Reading a nanobody interface on (R)-specific enoyl-CoA hydratase, one question at a time

Target, (R)-specific enoyl-CoA hydratase (the sequence may be one domain of it): MSAQSLEVGQKARLSKRFGAAEVAAFAALSEDFNPLHLDPAFAATTAFERPIVHGMLLASLFSGLLGQQLPGKGSIYLGQSLSFKLPVFVGDEVTAEVEVTALREDKPIATLTTRIFTQGGALAVTGEAVVKLP
Starting nanobody (VHH), 115 residues: EVQLVESGGGLVQTGDSLRLSCAASGSPISNYINAWFRQAPGKQRELVARVGIGGKLKYADFAKVRFTISRDTAKQTVYLQMSSLRPEDTAVYYCAVFALDIDYWGQGTQVTVSS

Folding the sequences together gives this model.
Amino acid sequence: MSAQSLEVGQKARLSKRFGAAEVAAFAALSEDFNPLHLDPAFAATTAFERPIVHGMLLASLFSGLLGQQLPGKGSIYLGQSLSFKLPVFVGDEVTAEVEVTALREDKPIATLTTRIFTQGGALAVTGEAVVKLP
Amino acid sequence: EVQLVESGGGLVQTGDSLRLSCAASGSPISNYINAWFRQAPGKQRELVARVGIGGKLKYADFAKVRFTISRDTAKQTVYLQMSSLRPEDTAVYYCAVFALDIDYWGQGTQVTVSS
Repeated sequence: MSAQSLEVGQKARLSKRFGAAEVAAFAALSEDFNPLHLDPAFAATTAFERPIVHGMLLASLFSGLLGQQLPGKGSIYLGQSLSFKLPVFVGDEVTAEVEVTALREDKPIATLTTRIFTQGGALAVTGEAVVKLP
Repeated sequence: EVQLVESGGGLVQTGDSLRLSCAASGSPISNYINAWFRQAPGKQRELVARVGIGGKLKYADFAKVRFTISRDTAKQTVYLQMSSLRPEDTAVYYCAVFALDIDYWGQGTQVTVSS
């Protein structure tokens, strides 16, 4: 167990704004230079109309939550499922949330629901993480 | 989740006008791209018109002059105003909303244009 006792239903949240600089940095790191994320003129031709944040950049906030807050330091990421429901526009603020949904008694393993909400509160990303506790 | 019900189809004559309505329930349609598609017998389903998430309109080439898409987000309704109808406009018209991995479709409404 981490320094705090874990309980089913326990949550942690983090809010962040991804601007053009953050998206460009992620493109460089990930090699994902899709103009949908980077080129306003290209995005204007699409139904999104403006550049959207990489889905995997949004999901990276779960790594921060799990590694820093819940379960926290020393946690080992074992698995992650993801579904991308709504676009997040470059410049918008999102809220990421993790929630403990199961704790194994036989191994130090927790399952958490992982979600990203748009600035307006709509569900943009949903999924499930499996982590090993420190 | 969104449920969609189209209405306003029917049999009309060449040159007539017709307004299709799409009533939505569930999640607000403003979270999605809203569109009308059509499918004539033996053909692939094709876009007629769409409203982007920010409200921008886009039309297929055949629809640019004669058709108008609109939506009323307060009433959760999407409309397709069709004018100067032709026999080649005969099709089942579908309302749809979609975003990334999810799309929701209505059952369709038949439009038949006689000469």

Both chains are numbered sequentially from their first residue, so the nanobody numbers are not those of an antibody numbering scheme. Every structure and every binding outcome below is computed; none has been measured.

The site on the target is built mostly from loops: Thr46 to Arg50, Lys85 to Pro87, Phe89 and Ala122. Ala44 and Thr45 come from a helix, Ser83 and Phe84 from a strand. It mixes greasy surface (Ala47, Phe48, Leu86, Pro87, Phe89) with charge (Glu49, Arg50, Lys85).

In the starting model, the nanobody's CDR1 residues Asn31 and Tyr32 touch target Leu86, and Ile33 touches Ala47. In CDR2, Arg50 meets Ala47, Ile53 sits against Phe48, Pro87 and Phe89, and Gly54 and Lys56 hydrogen-bond to Glu49 through their backbones. In CDR3, Leu100 covers Phe48 and Phe84 to Pro87, Asp101 pairs with Lys85, and Ala99 and Ile102 add smaller contacts. Leu100 and Asp101 also make backbone-to-backbone hydrogen bonds, to Lys85 and Phe84. This design is the first parent. Each step makes one or two swaps in the current parent, and a variant becomes the new parent only if it is predicted to bind better.

Would making p.Asn31Lys in CDR1 together with p.Gly55Asp in CDR2 give me a better binder than I have now?
Prediction: No, a far worse binder. The parent stays. Asn31 rests on target Leu86, and Gly55 only grazes Glu49. The model finds no trustworthy placement for either new side chain. Asp55 would put a negative charge near the target's negative Glu49, which may contribute, but the two swaps were not separated.

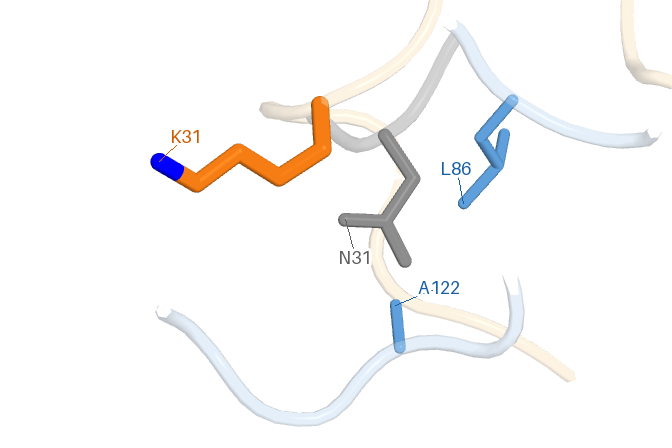
Close-up of p.Asn31Lys, laid onto the earlier design's pose, with target Leu86 and Ala122; the old side chain is gray, the new one orange and the target's residues blue. Each close-up shows one of several predicted models, with close polar atoms joined by dashes; a bond that most other predictions lack is treated as absent in the text.

Is the pair p.Tyr32His (CDR1) and p.Ile53Glu (CDR2) favourable or unfavourable for binding?
Prediction: Unfavourable, by a wide margin. The parent stays. Tyr32 touches Leu86, while Ile53 lies among the target's Phe48, Pro87 and Phe89. Neither replacement settles into a reliable pose. A likely reason is that Glu53 brings charge to a greasy patch, although His32 may share the blame.

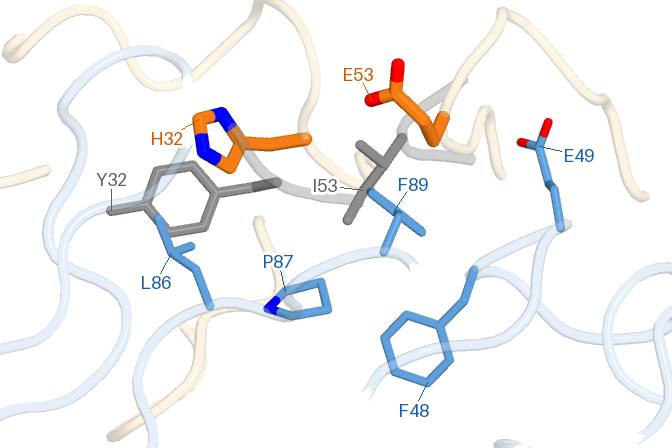
Close-up of p.Ile53Glu and p.Tyr32His, laid onto the earlier design's pose, with target Phe48, Glu49, Leu86, Pro87 and Phe89.

Does p.Arg50Met, at the start of CDR2, compromise recognition of the target?
Prediction: Yes, recognition is plainly compromised. The parent stays. Arg50 lies against target Ala47, a small nonpolar residue, so a greasy Met looks reasonable on paper. The modelled position of Met50 is not dependable, however, so there are no new contacts to compare and the cause stays open.

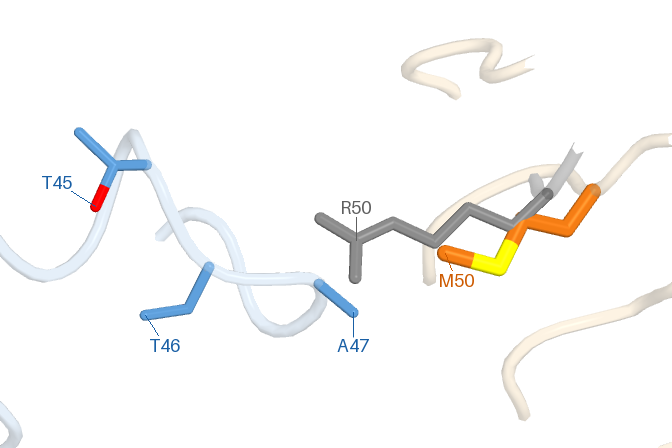
Close-up of p.Arg50Met with target Thr45, Thr46 and Ala47.

Would p.Gly52Phe plus p.Gly54Tyr, both in CDR2, give me a better binder than the parent?
Prediction: No, a worse binder. The parent stays. Gly52 lightly brushes Ala47 and Glu49, and Gly54 offers its backbone for a hydrogen bond to Glu49. Neither aromatic side chain gets a confident placement. Two large rings replacing two glycines may simply be too much bulk at once; which one matters cannot be told from this step.

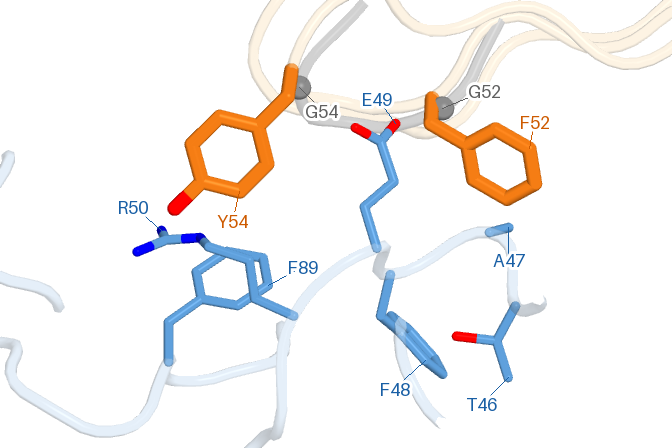
Close-up of p.Gly54Tyr and p.Gly52Phe, laid onto the earlier design's pose, with target Thr46, Ala47, Phe48, Glu49, Arg50 and Phe89.

Is p.Arg50Leu favourable or unfavourable for binding?
Prediction: Unfavourable, clearly so. The parent stays. This is the CDR2 position facing target Ala47 again, now with a branched greasy side chain. As with Met50, the model cannot place it with confidence. Being nonpolar beside an alanine is evidently not enough here, but the contacts don't say why.

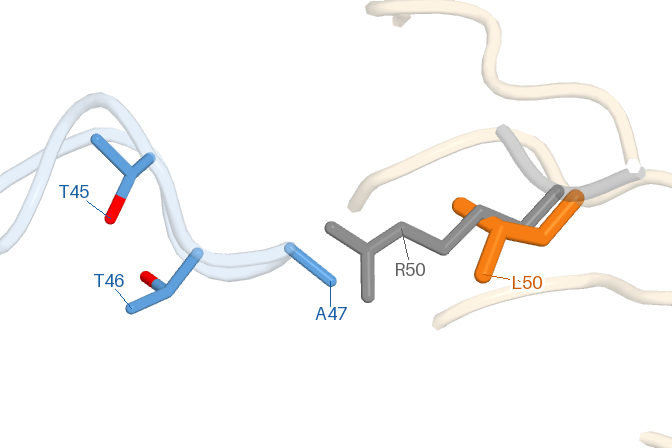
Close-up of p.Arg50Leu with target Thr45, Thr46 and Ala47.

Does p.Asp101Phe, in CDR3, compromise recognition of the target?
Prediction: Yes, recognition is severely compromised. The parent stays. Asp101 does two jobs in the parent: its backbone hydrogen-bonds to the backbone of target Phe84, and its negative side chain forms a salt bridge with Lys85. Phe101 has no reliable pose. Since Phe carries no charge, it cannot replace that salt bridge, which probably accounts for part of the loss.

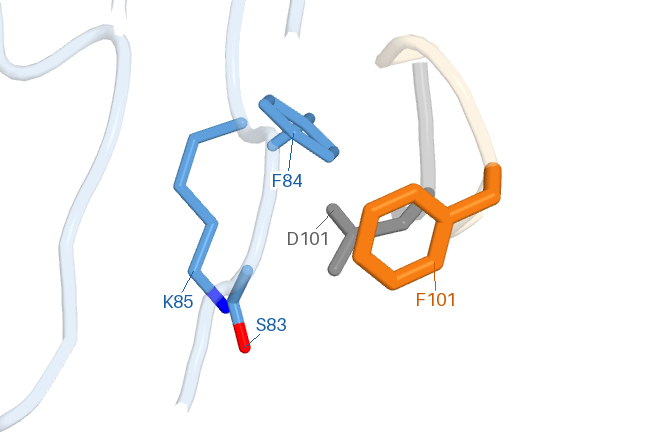
Close-up of p.Asp101Phe with target Ser83, Phe84 and Lys85.

Would p.Ile33Met (CDR1) with p.Asp101Pro (CDR3) give me a better binder than I have now?
Prediction: No, a far worse binder. The parent stays. Ile33 touches target Ala47, and Asp101 holds Phe84 and Lys85 as just described. Neither new residue is placed with confidence. Proline, like Phe, has no charge to offer Lys85, a plausible cause, though the part played by Met33 is unknown.

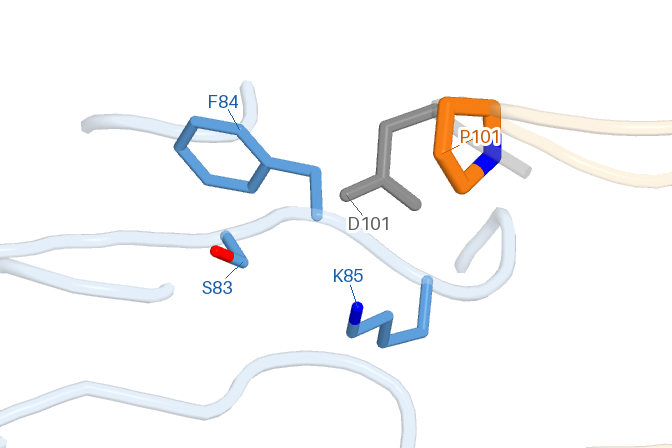
Close-up of p.Asp101Pro with target Ser83, Phe84 and Lys85.

Is p.Arg50Lys favourable or unfavourable for binding?
Prediction: Unfavourable, again plainly. The parent stays. Lys keeps the positive charge of Arg50 next to target Ala47, yet its modelled pose is no more trustworthy than those of Met50 and Leu50. A positive charge alone therefore does not seem to be what makes Arg acceptable here.

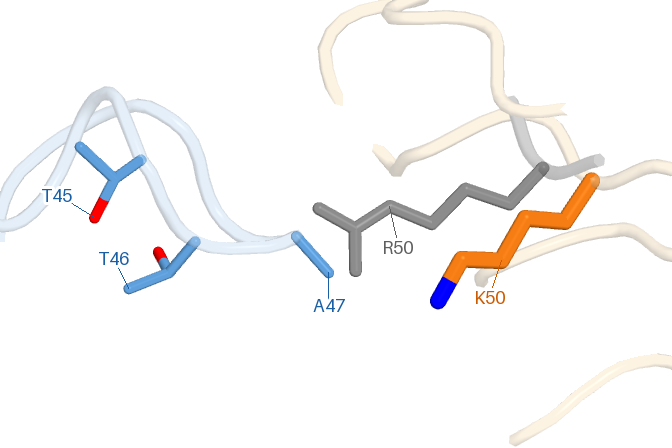
Close-up of p.Arg50Lys with target Thr45, Thr46 and Ala47.

Does p.Arg50Glu compromise recognition of the target?
Prediction: No, recognition is about the same. With no gain, the parent stays. Glu50 reverses the charge and now only skims Ala47. Elsewhere, the nanobody's Asn31 lets go of Leu86, while the Lys56 side chain gains a hydrogen bond to the backbone of target Thr45. These changes may roughly cancel out.

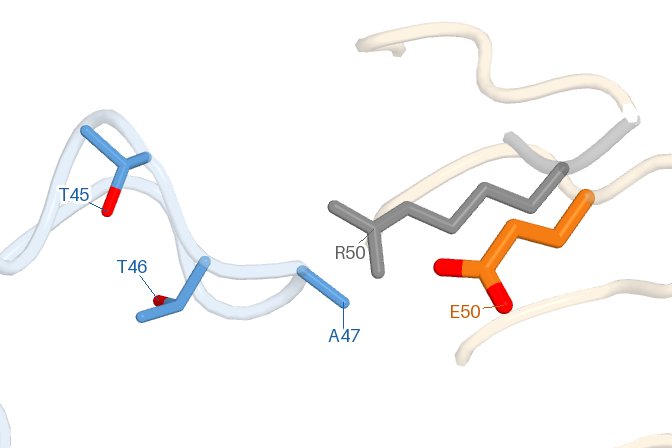
Close-up of p.Arg50Glu with target Thr45, Thr46 and Ala47.

Would p.Gly54Phe, in CDR2, give me a better binder than the parent?
Prediction: Yes, a better binder. This variant becomes the new parent. Position 54 keeps its backbone hydrogen bond to target Glu49, and the new ring also lies against Glu49, Arg50 and Phe89. Ile53 gains a backbone hydrogen bond to Glu49 too. The likely benefit is greasy, aromatic surface where glycine had no side chain. It also shows that an aromatic residue can fit at 54, though the earlier Gly52Phe and Gly54Tyr pair remains unresolved.

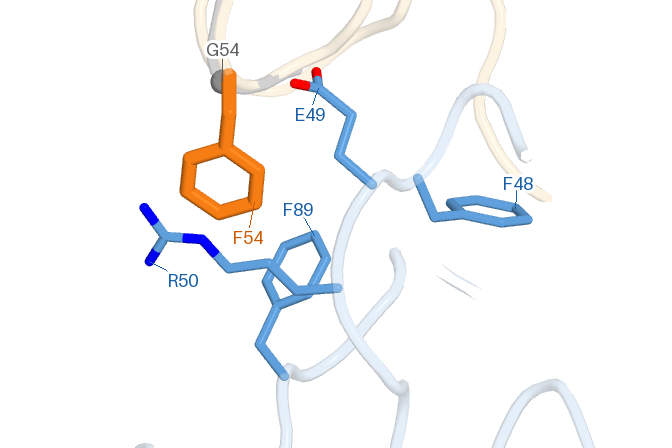
Close-up of p.Gly54Phe with target Phe48, Glu49, Arg50 and Phe89.

Is p.Leu100Ile, in CDR3, favourable or unfavourable for binding?
Prediction: Neither; it looks neutral. The parent, with Phe54, stays. Leu100 covers target Phe48, Phe84, Lys85, Leu86 and Pro87 and hydrogen-bonds backbone to backbone with Lys85. Ile100 keeps every one of these contacts. The two side chains are similar in size and equally greasy, which fits the lack of change.

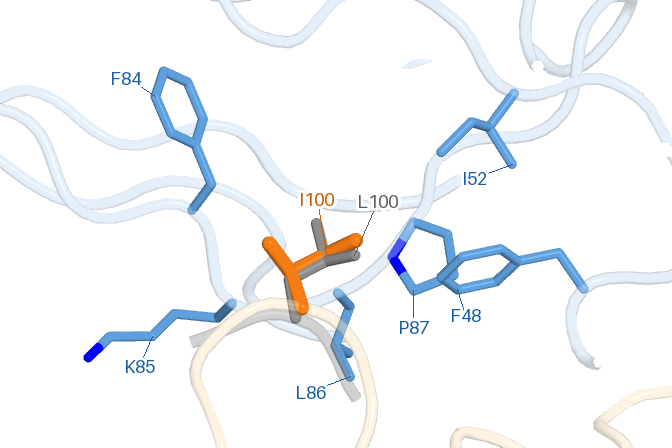
Close-up of p.Leu100Ile with target Phe48, Ile52, Phe84, Lys85, Leu86 and Pro87.

Does p.Phe54Glu compromise recognition of the target?
Prediction: Yes, recognition is plainly compromised. The parent stays. Glu54 keeps the backbone hydrogen bond to Glu49 and forms a salt bridge with target Arg50, but it gives up Phe89 and sets a negative charge close to Glu49. Ile53 also loses its hydrogen bond to Glu49, and Ala99 its touch on Leu86. Repulsion between like charges probably outweighs the new salt bridge.

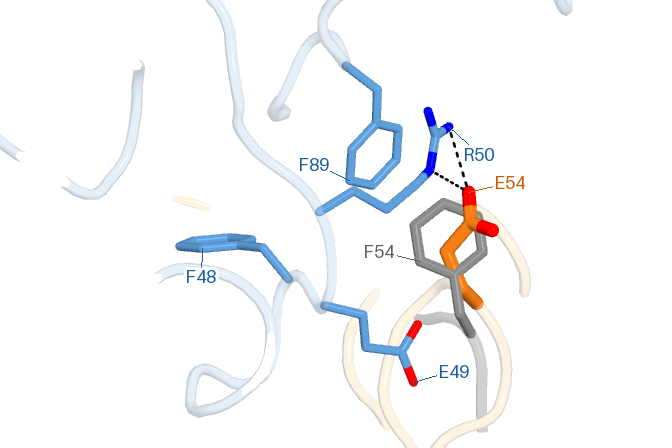
Close-up of p.Phe54Glu with target Phe48, Glu49, Arg50 and Phe89.

Would p.Tyr32Phe, in CDR1, give me a better binder than I have now?
Prediction: No, an equivalent binder. The parent stays. The swap removes only the ring's hydroxyl, and the contact with target Leu86 survives. The hydroxyl therefore seems to matter little here, as expected when the neighbour is a nonpolar leucine.

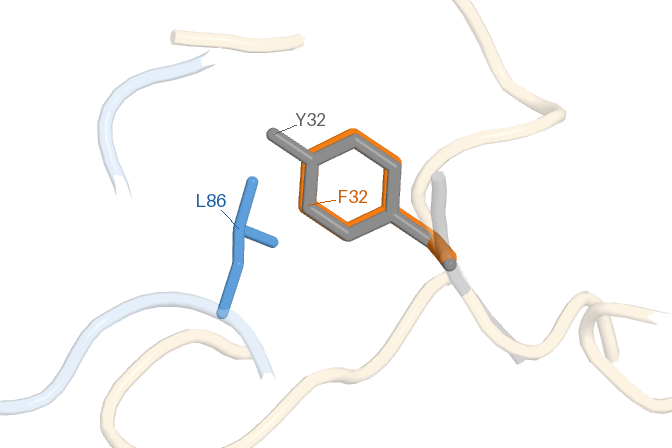
Close-up of p.Tyr32Phe with target Leu86.

Is p.Asp103Glu, late in CDR3, favourable or unfavourable for binding?
Prediction: Favourable. This variant becomes the new parent. Neither Asp103 nor Glu103 holds a steady contact with the target, and both are acidic. The one recorded gain is next door, where Ile102 now also touches Leu86. That may help, but the contacts do not really explain the improvement.

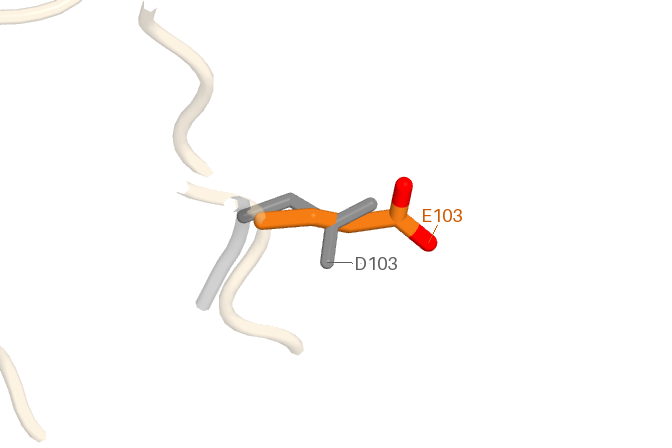
Close-up of p.Asp103Glu; no target residue is close enough to be drawn.

Does the pair p.Asn31Met (CDR1) and p.Asp101Tyr (CDR3) compromise recognition of the target?
Prediction: Yes, recognition is plainly compromised. The parent stays. Met31 keeps Leu86 and adds Ala122. Tyr101 keeps the backbone pairing with Phe84 and still touches Lys85, but loses the salt bridge to Lys85 and a hydrogen bond to Ser83. Ile53 also leaves Pro87. The missing negative charge is the likelier culprit, though the swaps came together.

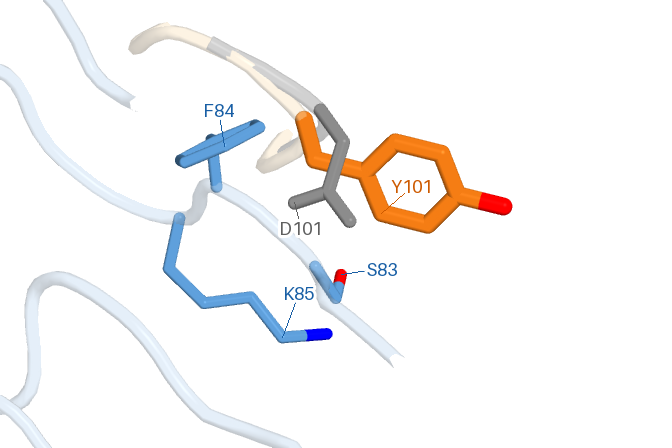
Close-up of p.Asp101Tyr with target Ser83, Phe84 and Lys85.

Would p.Tyr32Pro (CDR1) with p.Leu100Val (CDR3) give me a better binder than the parent?
Prediction: No, a far worse binder. The parent stays. Val100 keeps all of Leu100's listed contacts. Pro32, in contrast, loses Leu86, and neighbouring Asn31 loses it as well; Ile53 trades Pro87 for Phe48. The loss of the aromatic ring at 32 is the more visible change, but no variant tests it alone.

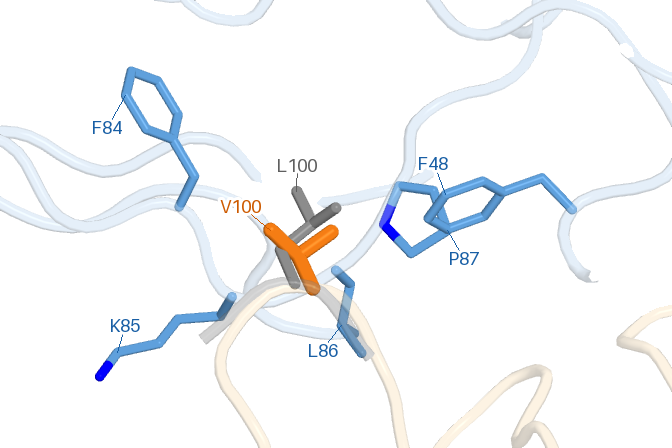
Close-up of p.Leu100Val with target Phe48, Phe84, Lys85, Leu86 and Pro87.

Is the CDR2 pair p.Arg50Tyr and p.Ile53Met favourable or unfavourable for binding?
Prediction: Favourable. This variant becomes the new parent. Tyr50 still rests on target Ala47. Met53 keeps its backbone hydrogen bonds to Ala47 and Glu49 and its contacts with Pro87 and Phe89, and adds Phe48. The Lys56 side chain also gains a hydrogen bond to the backbone of Thr45. Extra greasy contact from Met53 may help, but the credit cannot be divided between the two swaps.

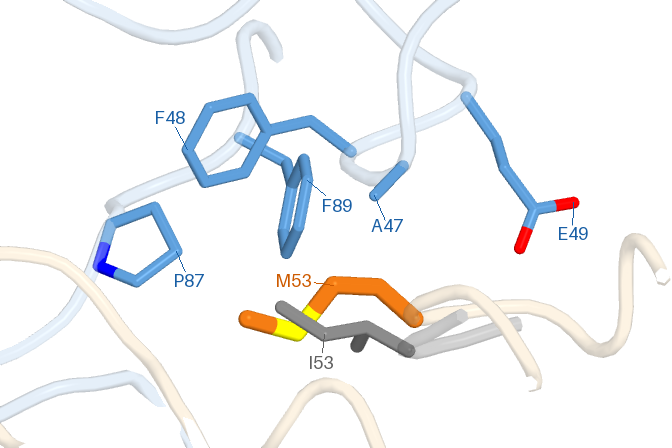
Close-up of p.Ile53Met with target Ala47, Phe48, Glu49, Pro87 and Phe89.

That last parent is the best design of the run, predicted to bind far better than the start. It carries p.Arg50Tyr, p.Ile53Met, p.Gly54Phe and p.Asp103Glu.

Final design: EVQLVESGGGLVQTGDSLRLSCAASGSPISNYINAWFRQAPGKQRELVAYVGMFGKLKYADFAKVRFTISRDTAKQTVYLQMSSLRPEDTAVYYCAVFALDIEYWGQGTQVTVSS

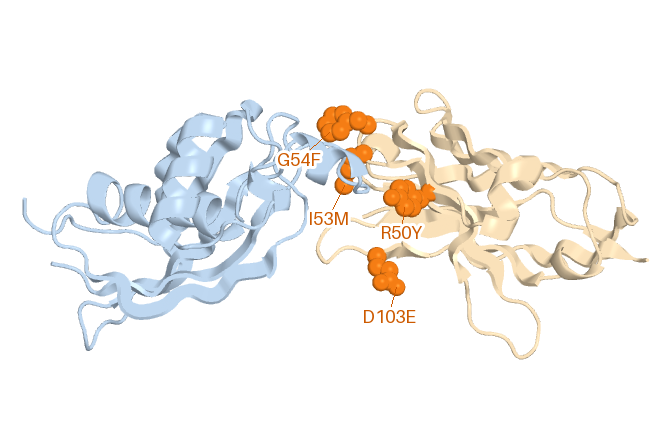
The whole final complex, target pale blue and nanobody pale orange, with the side chains that differ from the start shown as orange spheres.

What does this target want from a binder? The predictions favor a greasy centre framed by a few well-placed polar contacts. At nanobody position 100, a branched nonpolar side chain covers Phe48 and Phe84 to Pro87; Leu and Ile look equivalent. At 53, Ile or Met suits Phe48, Pro87 and Phe89, while Glu appeared only in a pair that failed badly. At 54, Phe is favored and Glu is not. At 32, Tyr and Phe serve equally well against Leu86; His and Pro appeared only in failing pairs.

Position 101 should stay Asp, whose negative charge answers Lys85: Phe alone was far worse, and the pairs containing Pro or Tyr also lost. Lys56 is worth keeping for its hydrogen bonds to Glu49, Ala44 and Thr45, though it was never varied. Avoid adding negative charge close to Glu49.

Two lessons stay tentative. At 50, Met, Leu and Lys were worse, Glu was neutral, and Tyr appeared only in a winning pair, so no simple rule of charge or greasiness fits. At 103, Glu is favored over Asp for reasons the contacts do not show.